# Editing a minibinder against cell wall protein PhiA

The starting design is a 66-residue helical minibinder, modelled with its second helix lying against strands and loops of PhiA, a cell wall protein from Sordariomycetes fungi.

Target sequence: MQFKTLLALPVLSGLAAAAPAADAAKTPGPFQILALRSASDIHFATVNAAKSSLFLHLPHSNATCDTKSDGAATFSLTEDGELYLYSTDNPPQKLYADRSGMGQGKLGYTTGAQPPPKNGEVKGWVIDKDGNLSLDGASLLACPNSIEGAWSIWVSAGVANPAGNEGCLGFSARTTEVEKPNSCTYTS

Starting binder: PSLKEILEEPDRQLEAYDEELRRQQAALDATGKLSPEAVENLLLNAEFEAYMEYMRQRKEAKRRAQ

Predicted structure:
């Protein structure tokens, strides 16, 4: 197997990357997310959804799905910059982030007609040219020692230890499109 | 060959590629021509592409062993 060595030709690779063939303005199809943080326990971890929150390395999501799930959550991004957990059924489950002083970057989802928290942001989700998901330029943060040994996911809000969590790591949320997405309803 | 033996080749290739990427990262850092952030982004993109190719090869190897 031959792997492309991008670091060996950064100038030529940069020129190739500058010749865009990508349709950056288009909404992607349903996708999953891989956490990228080299030399860490979270590198290549898939994002899980459960209990109205997002995690890495959650052993049991207990989602109710059309087909057997491997635990990876599937997402969809709307033209208006709203992020949902992918489902073909009701109720809808919409992502929010609370970057206020009380929320400190809390990332969760509502189900059905449930309103987001008072300071919850539901718009501003963007996938950049490299396929990384962010909220209006803010990256994601993973904090260890959550339920079942999972890492909880937060949006960076300038707080290193949101809600007193220690050992948090920033990561790039790399999206991967899924050709045959699994429709699930995630727990609250 | 067993499923274990078939899967050893893509595993070995990924390990060798990861070592080469670390060497290239160190060399780029030593030149000082790129910011640490730019070097890290190049590394992450290369690692992601290698991982996606590795996953394709493992899937194909499992299919052939069926």
């Amino acid at each position: 197997m031959q792997f492309k060595t991008l670091l060996a030709l950064p100038v030529l690779s940069g020129l190739a990357a500058a010749a865009p063939a990508a349709d950056a303005a288009k909404t992607p199809g349903p996708f999953q997310i891989l956490a990228l943080r080299s030399a860490s326990d979270i590198h290549f971890a898939t994002v899980n959804a459960a209990k109205s929150s997002l995690f890495l390395h959650l052993p049991h999501s207990n989602a109710t799905c059309d087909t057997k799930s491997d635990g990876a959550a599937t997402f969809s991004l709307t033209e208006d910059g709203e992020l949902y957990l992918y489902s073909t059924d009701n109720p809808p489950q919409k992502l929010y982030a609370d970057r206020s002083g009380m929320g400190q970057g809390k990332l969760g989802y509502t189900t059905g007609a449930q309103p987001p928290p008072k300071n919850g942001e539901v718009k501003g989700w963007v996938i950049d040219k490299d396929g990384n998901l962010s909220l209006d330029g803010a990256s994601l943060l993973a904090c260890p020692n959550s339920i079942e040994g999972a890492w909880s996911i937060w949006v960076s809000a300038g707080v290193a230890n949101p809600a007193g969590n220690e050992g948090c790591l920033g990561f790039s949320a790399r999206t991967t499109e899924v050709e045959k997405p699994n429709s699930c309803t995630y727990t609250s | 060959p067993s499923l274990k033996e078939i899967l050893e080749e893509p595993d070995r290739q990924l390990e060798a590629y990861d070592e080469e990427l670390r060497r290239q990262q160190a060399a780029l850092d030593a030149t000082g021509k790129l910011s640490p952030e730019a070097v890290e982004n190049l590394l992450l993109n290369a690692e992601f592409e290698a991982y996606m190719e590795y996953m394709r090869q493992r899937k194909e190897a499992k299919r052939r062993a069926q």

All structures and binding changes here come from computer predictions, not from measurements.

On helix 2, the binder's Phe48 rests against the target's strand residues Leu34, Leu36, Arg174 and Thr176. To either side, binder Leu44 meets target Leu36, and binder Tyr51 meets target Leu34 and Phe44. Hydrogen bonds run from binder Asn45 to target Arg174, and from binder Glu47 to the target's loop residues Ser38 and His43. On helix 1, Gln13 leans on target Phe3.

Every edit is made in the binder, on the best design so far, called the current lead.

## Tyr17Val, Glu47Leu and Met52Tyr

Tyr17 has no stable partner, Glu47 hydrogen-bonds to target Ser38 and His43, and Met52 grazes target Leu34. With these three edits included, the binder is predicted to fall far short of the starting design.

The mutant cannot be placed reliably. Leucine cannot make glutamate's hydrogen bonds, which is a plausible cost, but the three effects cannot be separated.

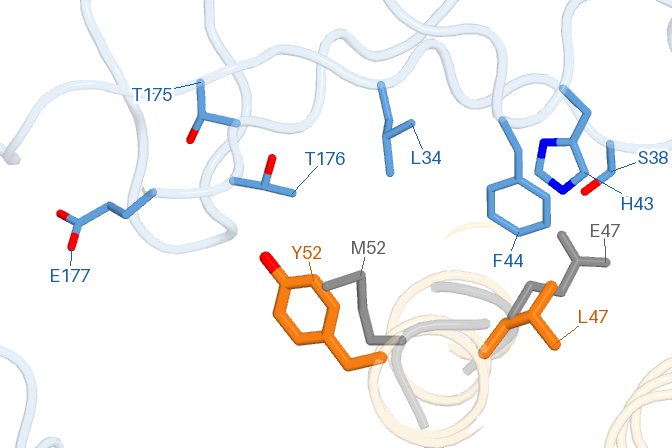
Met52Tyr and Glu47Leu on the earlier pose, with old side chains gray, new ones orange and target residues, including Leu34, Ser38 and His43, blue. Each close-up shows one of several predicted models, with close polar atoms joined by dashes; a bond that most other predictions lack is treated as absent in the text.

## Tyr51Phe

Tyr51 lies against target Leu34 and Phe44. The prediction marks this edit as affinity-neutral, and it is not kept.

Phenylalanine holds both contacts, suggesting that the ring matters more than the hydroxyl. New contacts elsewhere, with target Pro10, Leu12 and Ala16, bring no evident advantage.

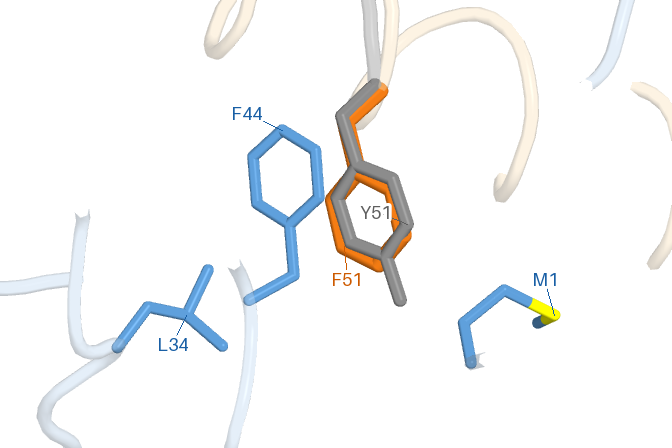
Tyr51Phe beside target Met1, Leu34 and Phe44.

## Gln13Tyr

Gln13 rests on target Phe3. The expected effect of tyrosine here is that binding gets neither stronger nor weaker, so glutamine stays.

The binder shifts, and Tyr13 meets target Phe44 instead, perhaps trading one contact for a comparable one.

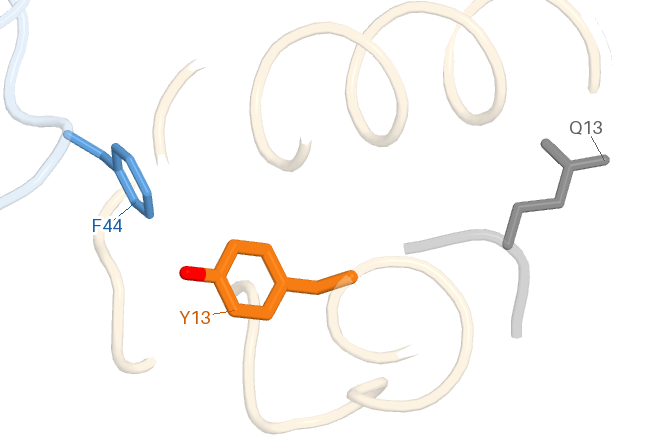
Gln13Tyr with target Phe44.

## Glu40Met

Glu40 makes no lasting contact with PhiA. As modelled, methionine probably leaves the binder holding the target less tightly, and the edit is dropped.

No dependable pose emerges. The edit removes a negative charge, but the contacts do not explain the loss.

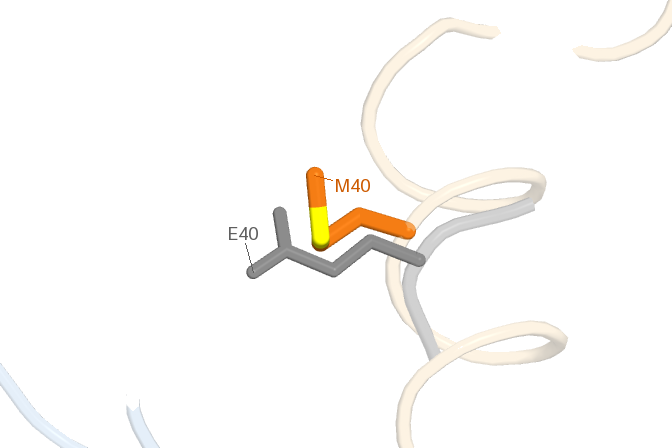
Glu40Met, with no target residue near enough to draw.

## Tyr17Ala

Tyr17, on helix 1, has no consistent target partner. With alanine in its place, the binder is predicted to outbind the starting design, and this mutant becomes the current lead.

The pose shifts, and Ala17 sits against target Pro10. Removing the bulky ring may let helix 1 settle along this stretch of PhiA.

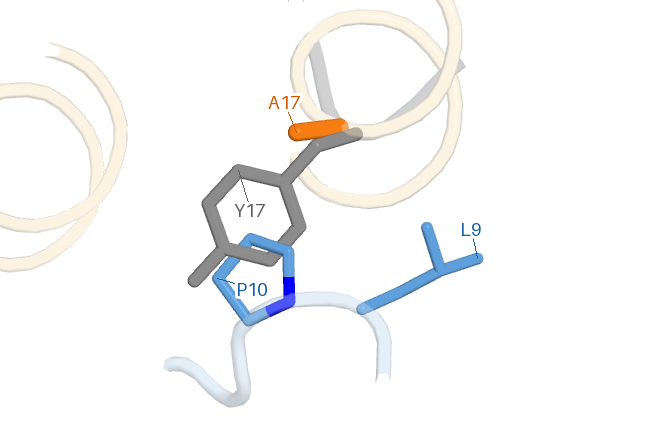
Tyr17Ala beside target Leu9 and Pro10.

## Gln24Asn

In the current lead, Gln24 hydrogen-bonds to the backbone of target Pro10 and Leu12 and lies against target Val11 and Leu12. The prediction marks this edit as strongly affinity-reducing, so Gln24 stays.

The mutant has no reliable placement. Asparagine offers the same amide on a side chain one carbon shorter, and may simply fail to reach the backbone.

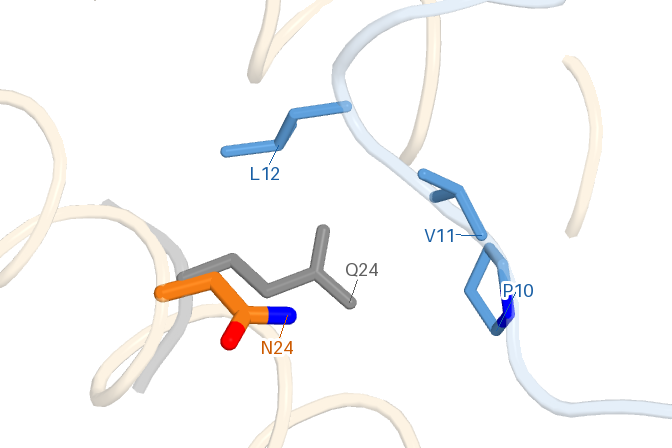
Gln24Asn on the earlier pose, with target Pro10, Val11 and Leu12.

## Glu20Leu

Glu20 only brushes target Pro10. The expected effect of leucine is weaker binding, and the edit is set aside.

Leu20 finds no steady partner, the binder moves, and its Leu28 loses target Leu12. A hydrophobic side chain presumably offers little when it has nothing to bury against.

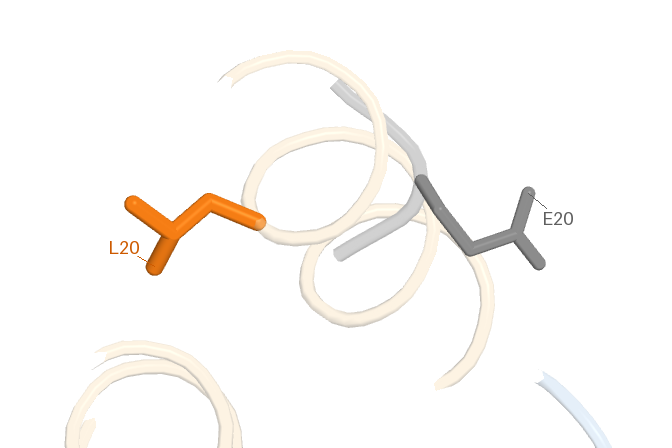
Glu20Leu, with no target residue in drawing range.

## Leu21Asn

Leu21 nestles against target Pro10 and Leu12. Asparagine probably loosens the modelled binding, so leucine is retained.

Asn21 holds neither contact, and the pose changes. A small polar amide seems a poor match for these two nonpolar side chains.

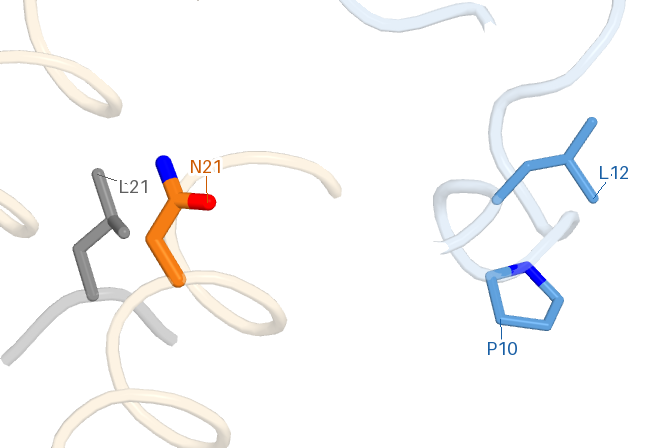
Leu21Asn with target Pro10 and Leu12.

## Gln13Ala

In the current lead, Gln13 just grazes target Leu6. With alanine here, the binder is predicted to underperform by a wide margin, and the edit is discarded.

Ala13 has no stable contact, and the binder shifts. Since tyrosine is tolerated in the starting design, side-chain size may matter, though so faint a contact hardly explains so large a loss.

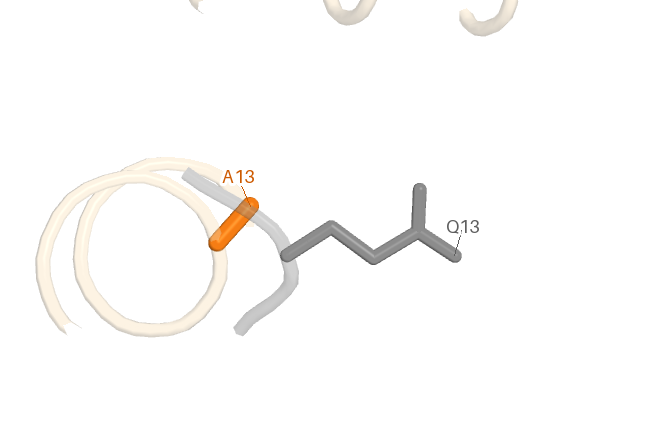
Gln13Ala, with no target residue close enough to show.

## Gln24Lys, Phe48Ile and Glu53Phe

Gln24 bonds to the target backbone at Pro10 and Leu12, Phe48 covers target Leu34, Leu36, Arg174 and Thr176, and Glu53 skims target Thr5 and Leu6. The computed verdict on the trio is strongly affinity-reducing, and the current lead stands.

No trustworthy pose is found. Losing the amide at 24 or the broad ring at 48 could each be costly, but no single edit can be blamed.

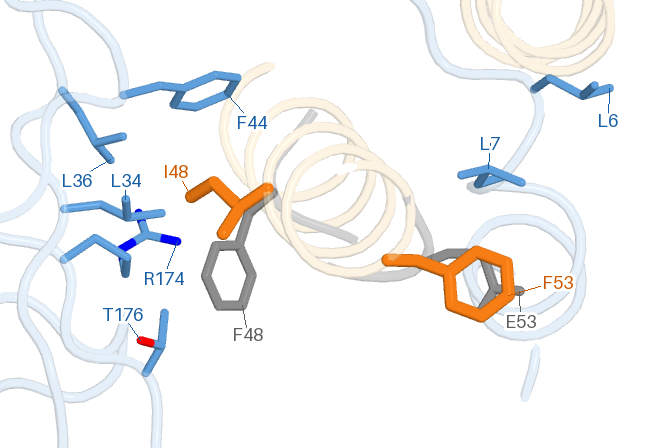
Phe48Ile and Glu53Phe, with target residues including Leu6, Leu34, Leu36 and Arg174.

## Leu44Asp

The binder's Leu44 presses on target Leu36. The expected effect of aspartate is much weaker binding, so it is not adopted.

The mutant cannot be positioned with confidence. A short, charged side chain would likely have to shed water beside the target's leucine, with little in return.

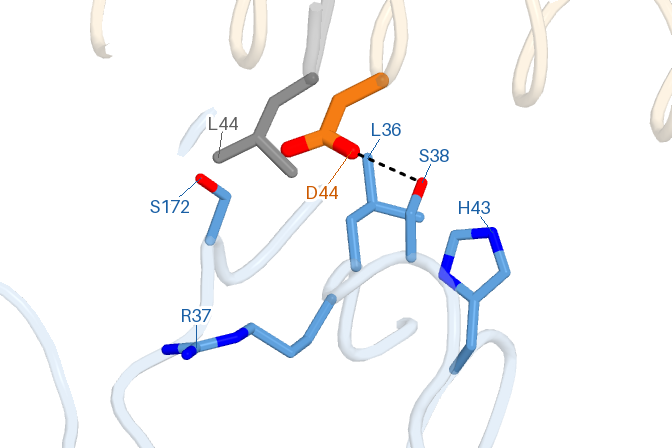
Leu44Asp among target Leu36, Arg37, Ser38, His43 and Ser172.

## Gln57Asn

Gln57 lightly touches target Thr5 and Leu6. Shortening it probably leaves predicted binding about as tight, and the current lead is unchanged.

Asn57 has no regular partner, suggesting that those light contacts contribute little.

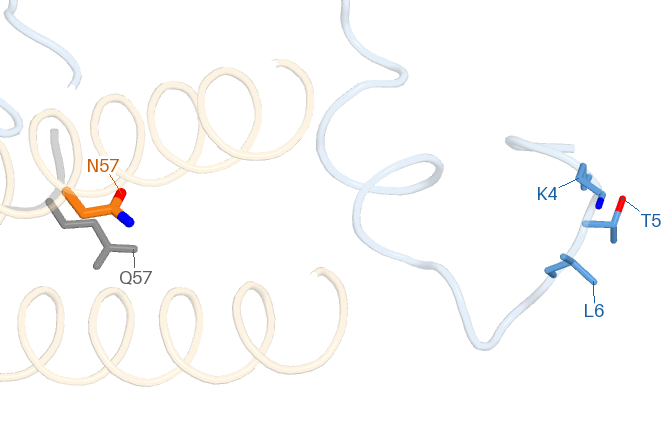
Gln57Asn near target Lys4, Thr5 and Leu6.

## Glu20Trp, Gln24Tyr and Asn41Met

Glu20 brushes target Pro10, Gln24 bonds to the backbone of target Pro10 and Leu12, and Asn41 grazes target Asp130. Carrying all three edits, the binder is predicted to trail the current lead, so none is kept.

Met41 now rests on target Asp130, but neither new aromatic residue finds a steady contact. The pose shifts, and binder Leu28 leaves target Leu12. The lost backbone bonds may contribute, although this mutant does not isolate them.

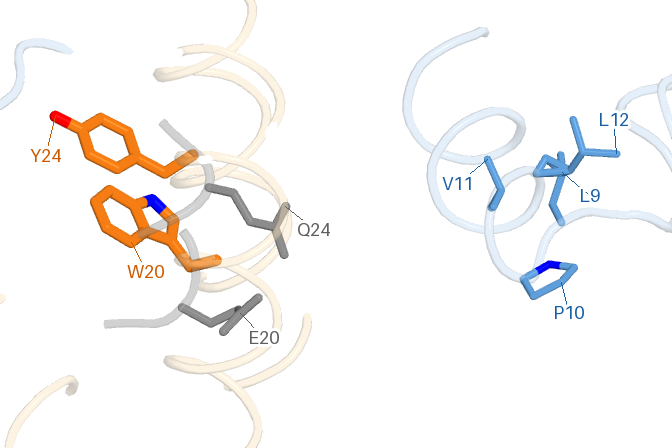
Gln24Tyr and Glu20Trp beside target Leu9 through Leu12.

## Glu9Leu, Leu43Thr and Arg64Tyr

Glu9 skims target Gln2, Leu43 lies against target Leu12, and Arg64 has no fixed partner. The prediction marks this set as strongly affinity-reducing, and it is dropped.

The binder moves, and none of the new residues holds a contact. Smaller, more polar threonine may cover target Leu12 poorly, but the other edits could share responsibility.

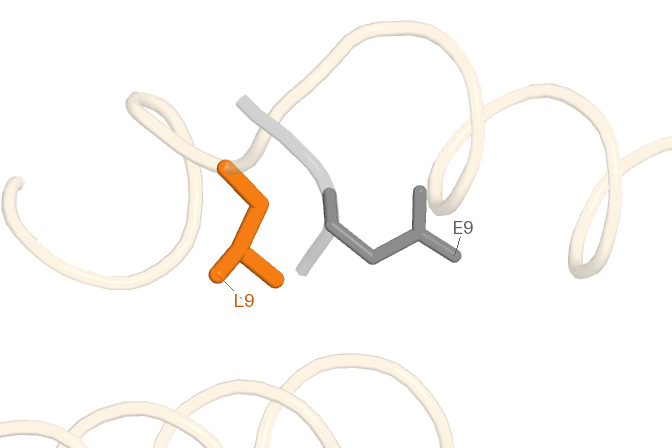
Glu9Leu, with no target residue near enough to appear.

## Gln25Ala

Gln25 makes only glancing contact with target Leu12. The expected effect of alanine is stronger binding, and the edit joins Tyr17Ala in the current lead.

Ala25 touches target Leu12 just as lightly. Elsewhere, binder Arg22 gains packing against target Ala39 and binder Glu47 against target His43, while binder Leu28 and Met52 lose target Leu12 and Thr176, respectively. The benefit may therefore be indirect, through a closer fit to the target loop around His43.

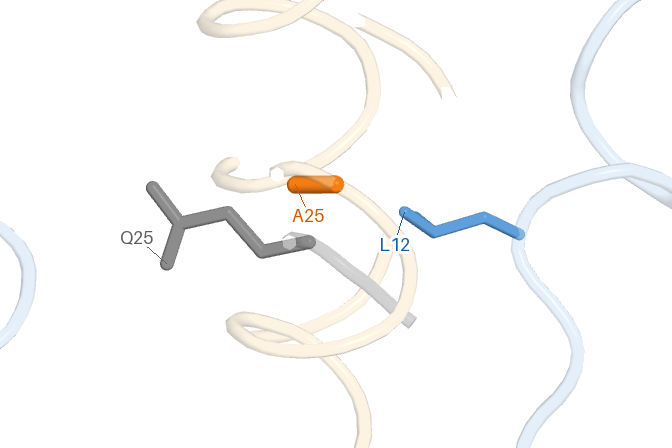
Gln25Ala with target Leu12.

## Arg64Met

Arg64 now just reaches target Met1. Methionine probably leaves modelled binding much as it is, so arginine remains.

Met64 makes no persistent contact, consistent with a position at the fringe of the interface.

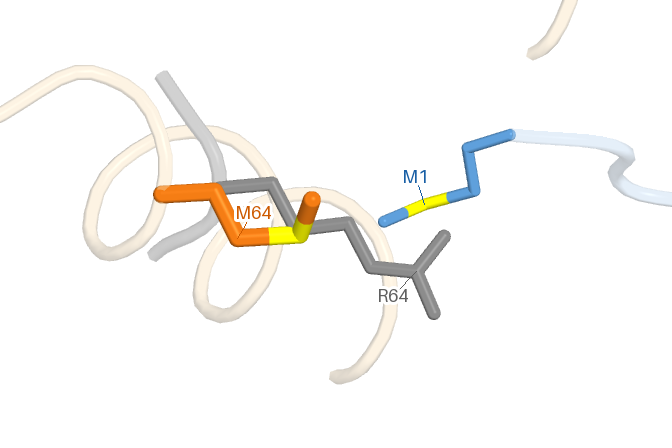
Arg64Met near target Met1.

## Pro10Leu, Leu42Ile and Tyr54Ile

The binder's own Pro10 sits on target Phe3, Leu42 meets target Leu15, and Tyr54 has no steady partner. With these edits together, the binder is predicted to outbind the current lead, and all three are carried forward.

Leu10 and Ile54 hold no stable contacts, and Ile42 only grazes target Leu12. However, binder Leu14 and Asp18 now lie against target Phe44, and binder Met52 regains target Thr176, while binder Phe48 loses target Leu36. Fuller enclosure of target Phe44 may explain the gain, which cannot be assigned to any one edit.

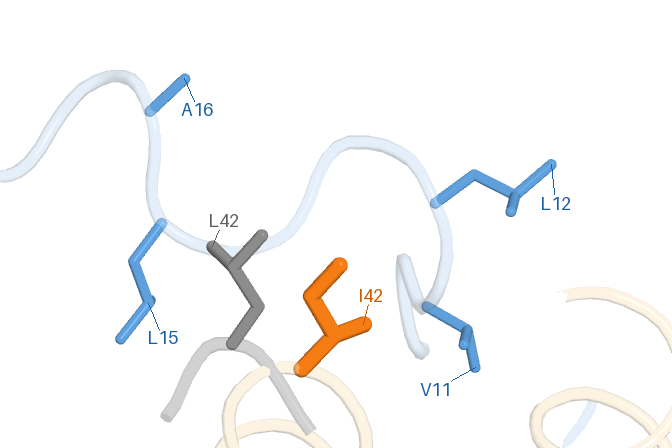
Leu42Ile with target Val11, Leu12, Leu15 and Ala16.

## Leu44Lys

The binder's Leu44 still rests on target Leu36. The computed verdict on lysine is affinity-reducing, so leucine stays.

Lys44 keeps that contact and both touches and hydrogen-bonds to target Ser172. Its long carbon chain may partly imitate leucine, as aspartate cannot, yet either charge seems unwelcome here. An extra hydrogen bond does not guarantee a better design.

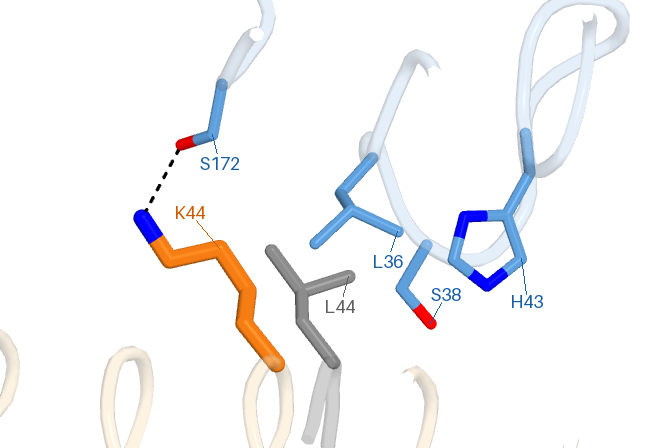
Leu44Lys among target Leu36, Ser38, His43 and Ser172.

## The design with Pro10Leu, Tyr17Ala, Gln25Ala, Leu42Ile and Tyr54Ile

The best design overall carries these five edits. It is predicted to bind far better than the starting design, and its interface is modelled with confidence.

Final binder: PSLKEILEELDRQLEAADEELRRQAAALDATGKLSPEAVENILLNAEFEAYMEIMRQRKEAKRRAQ

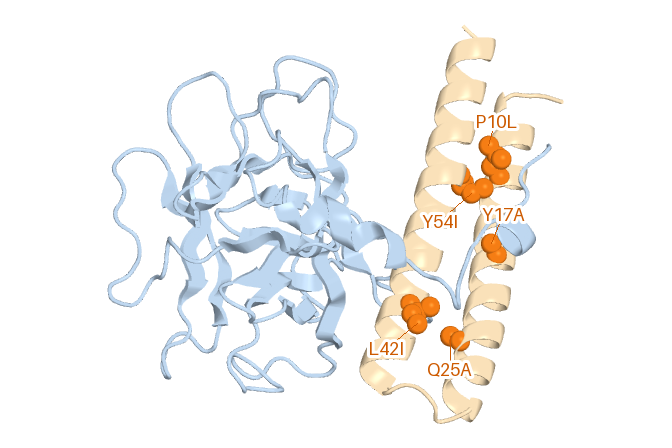
The whole final complex, with PhiA pale blue, the binder pale orange and side chains that differ from the start as orange spheres.

## What PhiA wants from a binder

The predictions favor a nonpolar face on helix 2: Leu44 against target Leu36, Phe48 over target Leu34, Arg174 and Thr176, and Met52 on target Thr176. At binder position 51, either tyrosine or phenylalanine serves against target Leu34 and Phe44. Hydrogen-bonding residues border this face, with Asn45 reaching target Arg174 and Glu47 reaching target Ser38 and His43. Of these positions, only 44 and 51 are tested by single edits.

On helix 1, the favored design brings Leu14 against target Phe44 and hydrogen-bonds Asp18 to target His43 and Arg22 to target Ser38. The predictions also prefer small alanines at binder positions 17 and 25, nonpolar leucine at 21 and glutamine's full reach at 24.

They disfavor a charge at binder position 44, trimming Gln13 to alanine, and hydrophobic replacements for Glu20 or Glu40. Positions with little direct contact can still help or hurt, so each edit is best judged across the whole modelled interface.